# A minibinder against a DUF4367 domain-containing protein

The starting design is a 79-residue minibinder that lays its first strand, two loops and the beginning of its first helix against the strands and loops of its target, a DUF4367 domain-containing protein from Bacillaceae. All structures and outcomes here come from computation, not from affinity measurements.

Target sequence: MKIYKIITVLTIMLVGCNNEKGVEEQKLTYGEQIPQEEALSVISFVPKQINEDNSPFPIKKKSAILNKTDKQSEIIELRYGGVECNILLEVENTKNLKRNNSLDFEEMDLLNGENAYYAEDQYTQYISWVDNELSYLMSFHYKGNPLNKADVFLEEDILEIIDQME

Starting binder: NSGFTVTVQQVPDFENEEPVGTNLVIITNPDGEPVLEYEILSSYQARVIQDRVEEALKEDLTLEELQERADRIVEEVLQ

Folding the sequences together gives this model.
């Protein structure tokens, strides 16, 4: 009882706060960029993240985008930008592989022996896998250039990035 | 279906030093020419838009009707 009175007094001292209704419409704005640490703090799962020490380019900026599917699974898009290259890491709390139906994914093996699926389009290399009931899709982009043999991330480097995720 | 198709293509976006690229949702006419394009930052939302436009394309739509429908789909997905 005394503790309740103290809490009530503290709430009153924070004049203008309506938090006693228990729900703050905080901020989950789907589809908009927010800081990665903020996005990671609100999702219900703990994705592995890129180890920046293993990035094939210096990371200059980071952000995240949150989404929720019709089936209520959560999606976090972790975005990593450099001067010439970008990495996008999309993670969903589902066991279903992420694929774009318009791309022909080829099976490959991760360094830990698990399966992954690789595809390319005009600008982007994609790799998709499932780990610990989380579905991952990693995308690699080059600055302003269509993919060509001189400007692609090597399979070895892609696999090492994934192996070193934390 | 009037022979239109819809695709999603990720492209780099370094214009404002934003960290990652954007997604182009591209509607192509039967001659292979892009006739409508939408820039969608979220890869998930771009795929949702693609799926809903593909459903709309089961109808025989003129370009004007398709544009009105696609504009509405994009607005609804982006809120």
């Amino acid at each position: 009882m005394k503790i309740y009175k103290i809490i009530t007094v503290l709430t009153i001292m924070l004049v203008g706060c309506n938090n006693e209704k228990g729900v703050e419409e905080q901020k989950l704005t789907y589809g908009e960029q927010i800081p990665q640490e903020e996005a990671l703090s609100v999702i219900s799962f703990v994705p592995k993240q890129i180890n920046e020490d293993n990035s094939p380019f210096p990371i200059k900026k980071k952000s995240a985008i949150l989404n929720k599917t019709d089936k209520q699974s959560e999606i976090i898009e972790l975005r990593y930008g450099g001067v010439e290259c970008n990495i996008l890491l999309e993670v969903e709390n589902t066991k279903n592989l992420k694929r774009n139906n318009s791309l022909d994914f080829e099976e490959m093996d991760l360094l830990n022996g698990e399966n992954a699926y690789y595809a390319e389009d005009q600008y982007t290399q994609y790799i998709s896998w499932v780990d610990n009931e989380l579905s991952y899709l990693m995308s690699f982009h080059y600055k302003g250039n269509p993919l060509n043999k001189a400007d692609v991330f090597l399979e070895e480097d892609i696999l090492e990035i994934i192996d070193q995720m934390e | 279906n009037s022979g239109f198709t819809v695709t999603v293509q990720q492209v780099p976006d370094f214009e404002n030093e934003e960290p990652v690229g954007t997604n182009l949702v591209i509607i192509t006419n039967p001659d292979g020419e892009p006739v409508l394009e939408y820039e969608i930052l979220s890869s998930y939302q771009a795929r949702v838009i693609q799926d809903r436009v593909e459903e709309a394309l089961k109808e025989d739509l003129t370009l004007e009707e398709l544009q009105e429908r696609a504009d509405r789909i994009v607005e609804e997905v982006l809120q």

On one side, binder Gln10, Pro12 and Phe14 gather around target His141, Tyr142 and Lys143. In the middle, binder residues 19 to 21 run past target Arg79. On the other side, binder residues 42 to 44 hydrogen-bond to target Glu77, and binder Arg47 pairs with target Glu90.

## The loop after the first strand

What does Val20Asp do, given that this binder valine lies against target Arg79 and hydrogen-bonds to it through the backbone? Computed binding is essentially unchanged, so the starting design stays. The aspartate forms a salt bridge with Arg79, and its backbone bond moves to target Asn86. Binder Gln45 gains a hydrogen bond to target Asn67 while binder Gln10 loses one to target His141, so the changes may cancel.

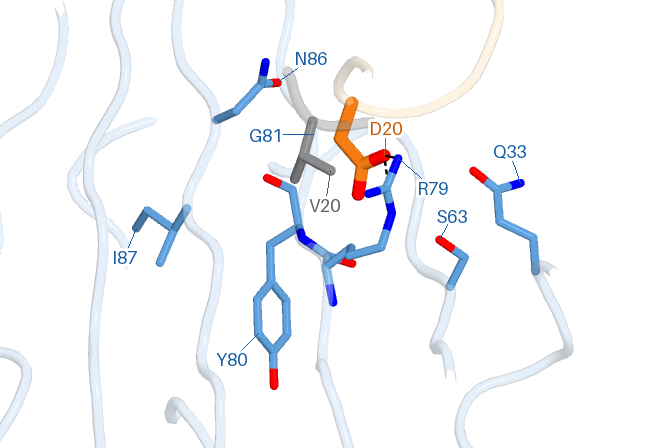
Val20Asp near target Arg79 and Asn86, with the old side chain in gray, the new one in orange and target residues in blue. Here and below, any dashes link polar atoms that lie close in one sampled model; the text goes by what most predictions agree on, which may be fewer bonds.

How does Pro19Phe fare, replacing a binder proline that touches target Lys61 and Arg79? It brings a predicted gain and becomes the best design so far. The phenylalanine rests against target Gln33 and makes a backbone hydrogen bond to Lys61. Binder Asp13 and Glu18 add backbone bonds to Lys61 and Gln33 respectively, and binder Phe14 reaches target His141. Removing proline's constraint may let the whole loop settle more closely.

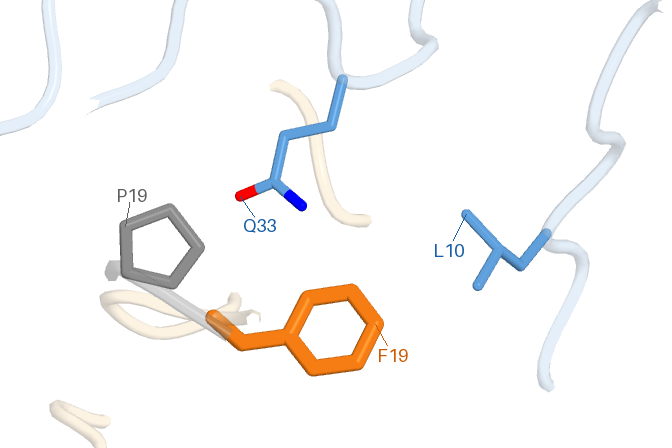
Pro19Phe near target Leu10 and Gln33, with the old binder laid onto the new pose.

What happens to Val20Asp with Phe19 in place? Binder Val20 now nestles among target Lys61, Arg79, Tyr80, Gly81, Asn86 and Leu88, with a backbone bond to Asn86. This time the substitution is expected to reduce affinity. Aspartate bridges to Arg79 and hydrogen-bonds to target Gln33, but gives up the packing and the backbone bond. The valine has more to lose in this setting, which may explain the different result.

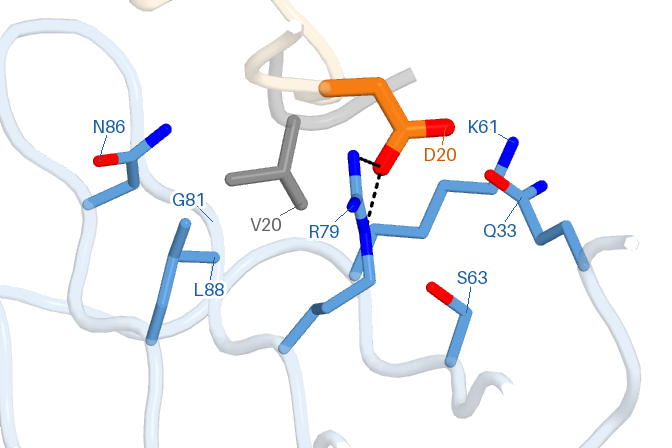
Val20Asp among target Gln33, Lys61, Arg79, Asn86 and Leu88.

And Val20Pro, which puts a small nonpolar ring in that same niche of the target? Computed binding goes down. Proline keeps the Asn86 bond and much of the packing, but leaves target Lys61 and Gly81. Binder Asp13 and Asn16 also lose their backbone bonds to Lys61, suggesting that the rigid ring distorts the loop.

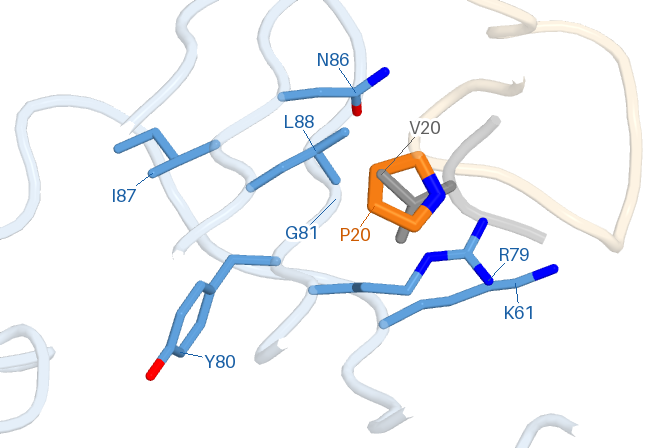
Val20Pro beside target Arg79, Tyr80, Asn86 and Leu88.

## Side chains in the two contact loops

What follows from Leu41Pro, where the binder leucine sits against target Ile65 and makes a backbone hydrogen bond to target Arg79? The predicted loss is large. Proline only grazes Ile65, Glu77 and Arg79 on the target, and binder Phe14 loses contact with target Cys85 and Asn86. Proline is shorter, stiffer and lacks a backbone NH, so it probably supplies neither leucine's hydrophobic reach nor its geometry.

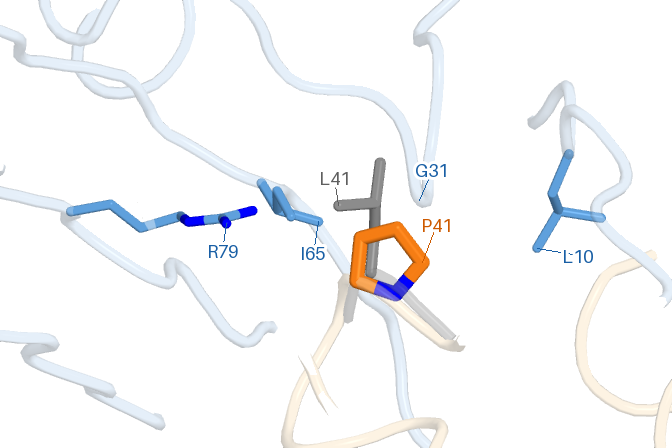
Leu41Pro near target Ile65 and Arg79.

How does Val20Tyr compare with the binder valine lodged between target Lys61, Arg79 and Leu88? The mutant is expected to bind more weakly. Tyrosine touches only target Asn86. Binder Glu17 gains a backbone bond to target Lys61, but binder Asp13 and Asn16 lose theirs. The ring is probably too bulky for the space that valine occupies.

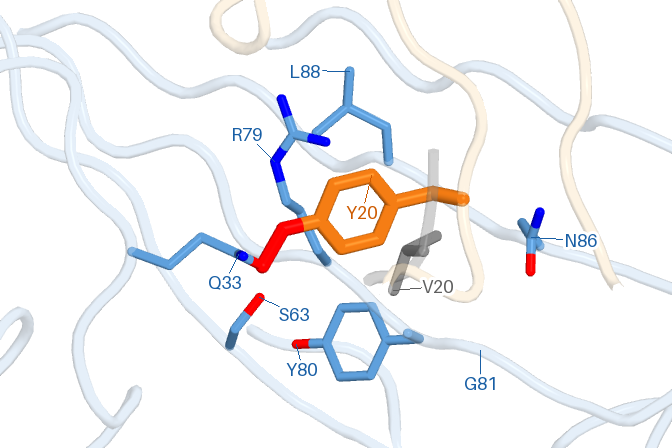
Val20Tyr near target Arg79, Asn86 and Leu88.

What is the effect of Phe14Ile, at a binder ring that contacts target Glu84, Cys85, Asn86, His141, Tyr142 and Lys143? The result is a predicted loss. Isoleucine merely brushes target Val83, the binder shifts, and three of its loop's backbone bonds to target Lys61 and Gln33 disappear. Hydrophobicity alone seems insufficient here, as a branched chain cannot reproduce the broad, flat face of phenylalanine.

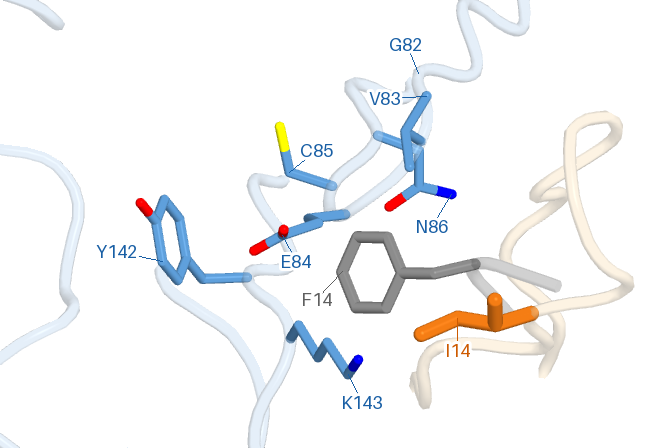
Phe14Ile near target Val83, Glu84, Cys85, Asn86, Tyr142 and Lys143.

## The helices and loop position 14

What about Leu78Glu, in the binder's second helix, where the leucine has no lasting contact with the target? Computed binding falls. Glutamate makes no stable contact either. Binder Ser42 loses its contacts with target Ile65 and Glu77, although binder Ser43 gains a hydrogen bond to Glu77. The effect is presumably indirect, and the contacts at position 78 do not explain it.

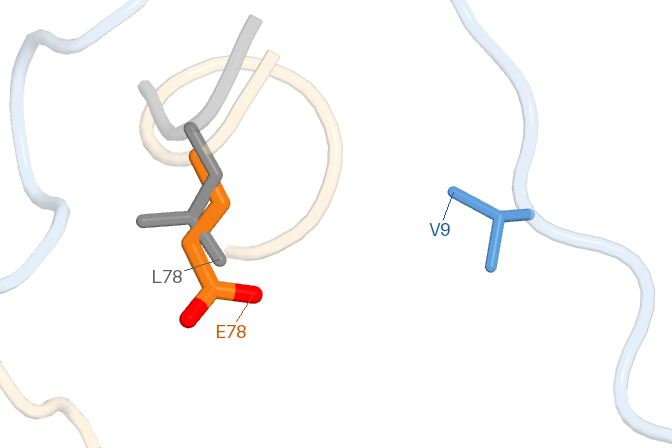
Leu78Glu near target Val9.

What does Tyr44Phe change? This tyrosine, in the binder's first helix, lies on target Asn67, Thr69 and Ile75 and bonds to target Glu77 through its backbone. Removing its hydroxyl is expected to reduce affinity. Phenylalanine keeps all those contacts, and only the distant one between binder Phe19 and target Gln33 is lost. The hydroxyl may suit this partly polar surface, but the contacts offer no clear cause.

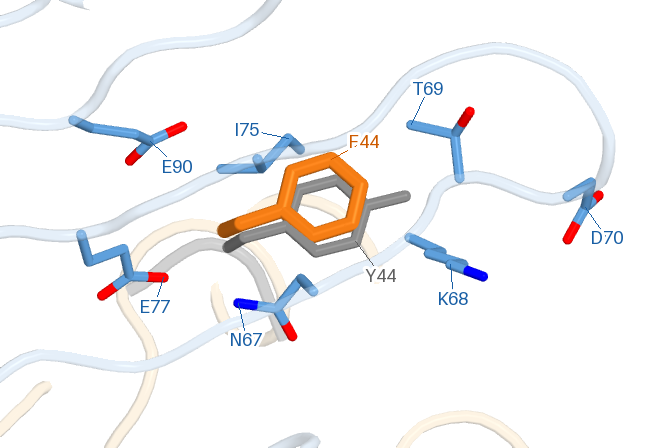
Tyr44Phe beside target Asn67, Thr69, Ile75 and Glu77.

How does Phe14His behave, placing a different aromatic ring where the binder phenylalanine spans target residues 84 to 86 and 141 to 143? Predicted affinity drops. Histidine finds no consistent partner, the binder moves, and the same three backbone bonds vanish as with isoleucine. Taken together, the two mutants suggest that this site needs a ring both large and nonpolar.

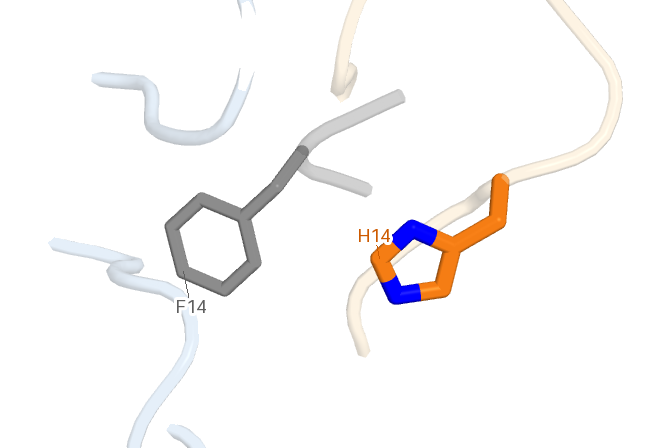
Phe14His with the old binder laid onto the new pose and no target residue close enough to be drawn.

What comes of Gln45Arg, at a glutamine in the binder's first helix that hydrogen-bonds to target Asn67? Computed binding goes up, and this mutant, carrying Phe19 and Arg45, is now the best design so far. Arginine keeps the Asn67 bond, and binder Ser43 adds one to target Glu77. Meanwhile, binder Phe19 leaves target Gln33, and binder Val20 stops packing on target Gly81 and Asn86. The longer donor side chain may help seat the helix, though it makes no salt bridge that would explain the gain.

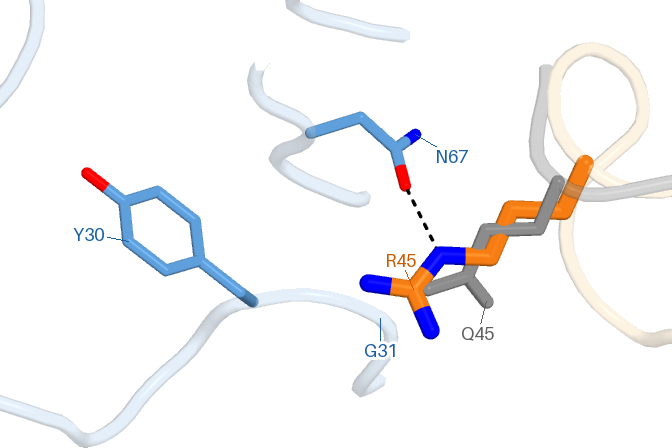
Gln45Arg near target Tyr30, Gly31 and Asn67.

## The long loop and the binder's framework

Where does Val20Asp lead in this background, with the binder valine against target Lys61 and Arg79 and its backbone bonded to target Asn86? It gives a large predicted loss. Aspartate retains those contacts and adds both a salt bridge to Arg79 and a hydrogen bond to target Ser63. Elsewhere, binder Glu15 loses its salt bridge to target Lys143, and binder Ser43 a hydrogen bond to target Glu77. The local contacts do not account for the drop, though the cost of taking a charge out of water may contribute.

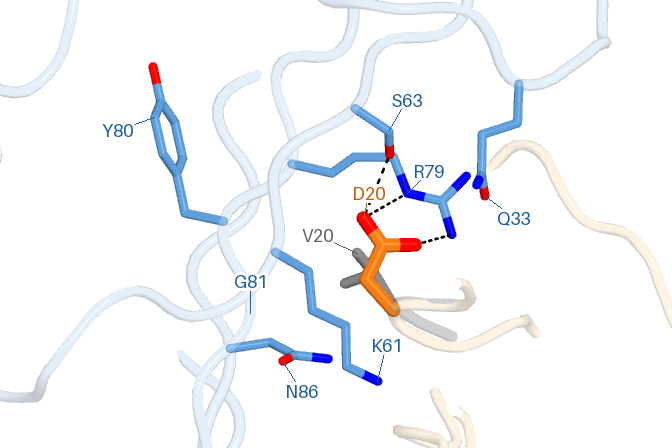
Val20Asp among target Lys61, Ser63, Arg79 and Asn86.

What does Asn16Asp do to a binder loop residue that makes a backbone hydrogen bond to target Lys61? Computed binding falls sharply. Despite its complementary charge, aspartate scarcely meets the lysine. Binder Asp13 also loses its Lys61 bond, and binder Phe14 parts from target Asn86 and Tyr142. The loop already holds Asp13, Glu15, Glu17 and Glu18, so another negative charge may disturb its shape.

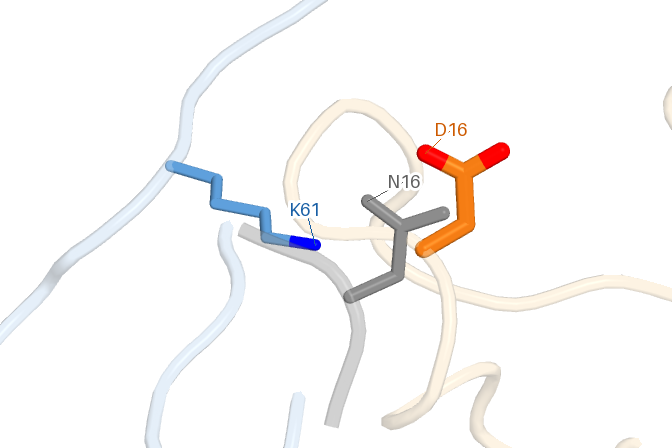
Asn16Asp near target Lys61.

How does Asp51Glu turn out, lengthening a side chain in the binder's first helix that has no regular target partner? It is expected to reduce affinity greatly. Glutamate has no such partner either, yet binder Phe14 loses target Cys85, Asn86 and Tyr142. A change within the binder could be responsible, but nothing at position 51 shows how.

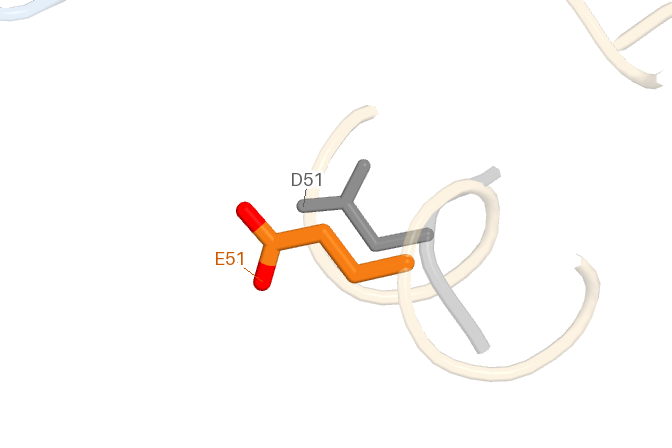
Asp51Glu, with no target residue close enough to be drawn.

What of Leu36Gln, in the binder's third strand, where the leucine only skims target Ile3? A large loss is predicted. Glutamine makes no lasting target contact, and hydrogen bonds from binder Gln10 to target Ser139 and from binder Ser43 to target Glu77 disappear. So faint a contact with Ile3 is unlikely to explain this, and the leucine may instead support the binder's own fold.

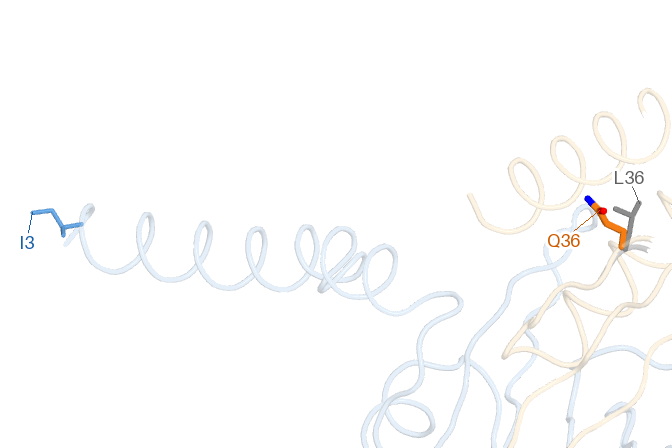
Leu36Gln near target Ile3.

What happens with Gly21Met, adding a side chain to a residue in the binder's second strand whose backbone bonds to target Arg79? Computed binding goes down steeply. Methionine keeps that bond and reaches target Asn86 and His141, but the binder shifts. Its Phe14 loses target Glu84 and Cys85, and its Asp13 loses target Lys61. The added bulk probably crowds a region that the neighboring loop needs.

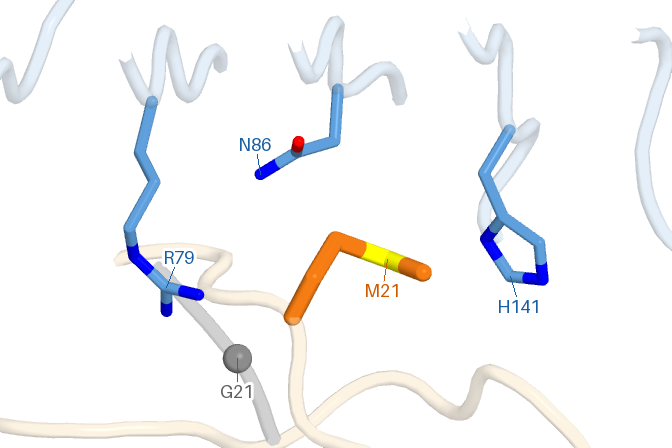
Gly21Met beside target Arg79, Asn86 and His141.

## The whole interface

The best design overall is Pro19Phe+Gln45Arg, with a large predicted gain over the start and a confidently modelled interface.

Final binder: NSGFTVTVQQVPDFENEEFVGTNLVIITNPDGEPVLEYEILSSYRARVIQDRVEEALKEDLTLEELQERADRIVEEVLQ

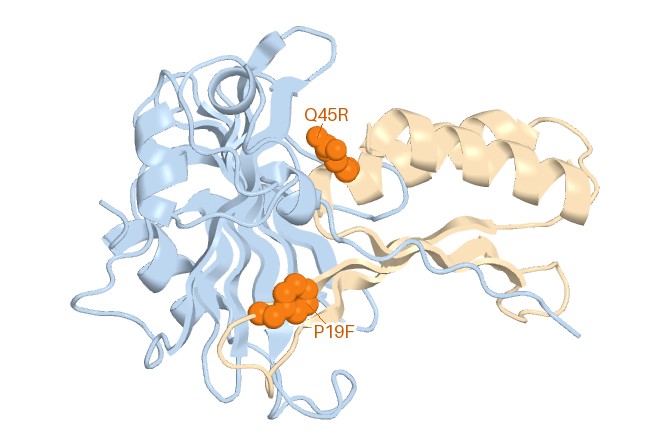
The final complex, with the target in pale blue, the binder in pale orange and the Pro19Phe and Gln45Arg side chains as orange spheres.

## What this target wants

The predictions favor a large nonpolar ring at binder position 14, covering target residues 84 to 86, Tyr142 and Lys143. They also favor a loop that offers backbone hydrogen bonds to target Lys61, with neutral asparagine at 16 and phenylalanine rather than proline at 19. Beside target Arg79, compact valine at binder position 20 and glycine at 21 are preferred.

At the other end, the models favor binder Leu41 against target Ile65, Tyr44 over target Asn67, Thr69 and Ile75, and Arg45 bonded to Asn67. Binder Ser42 and Ser43 hold target Glu77 and binder Arg47 pairs with target Glu90, although these three positions were not varied.

The predictions argue against proline at binder positions 20 and 41, extra bulk at 20 and 21, and aspartate at 16 or 20, even with a positive target residue nearby. They also favor keeping binder Leu36, Asp51 and Leu78, whose replacement lowers computed binding although they have little or no contact with the target.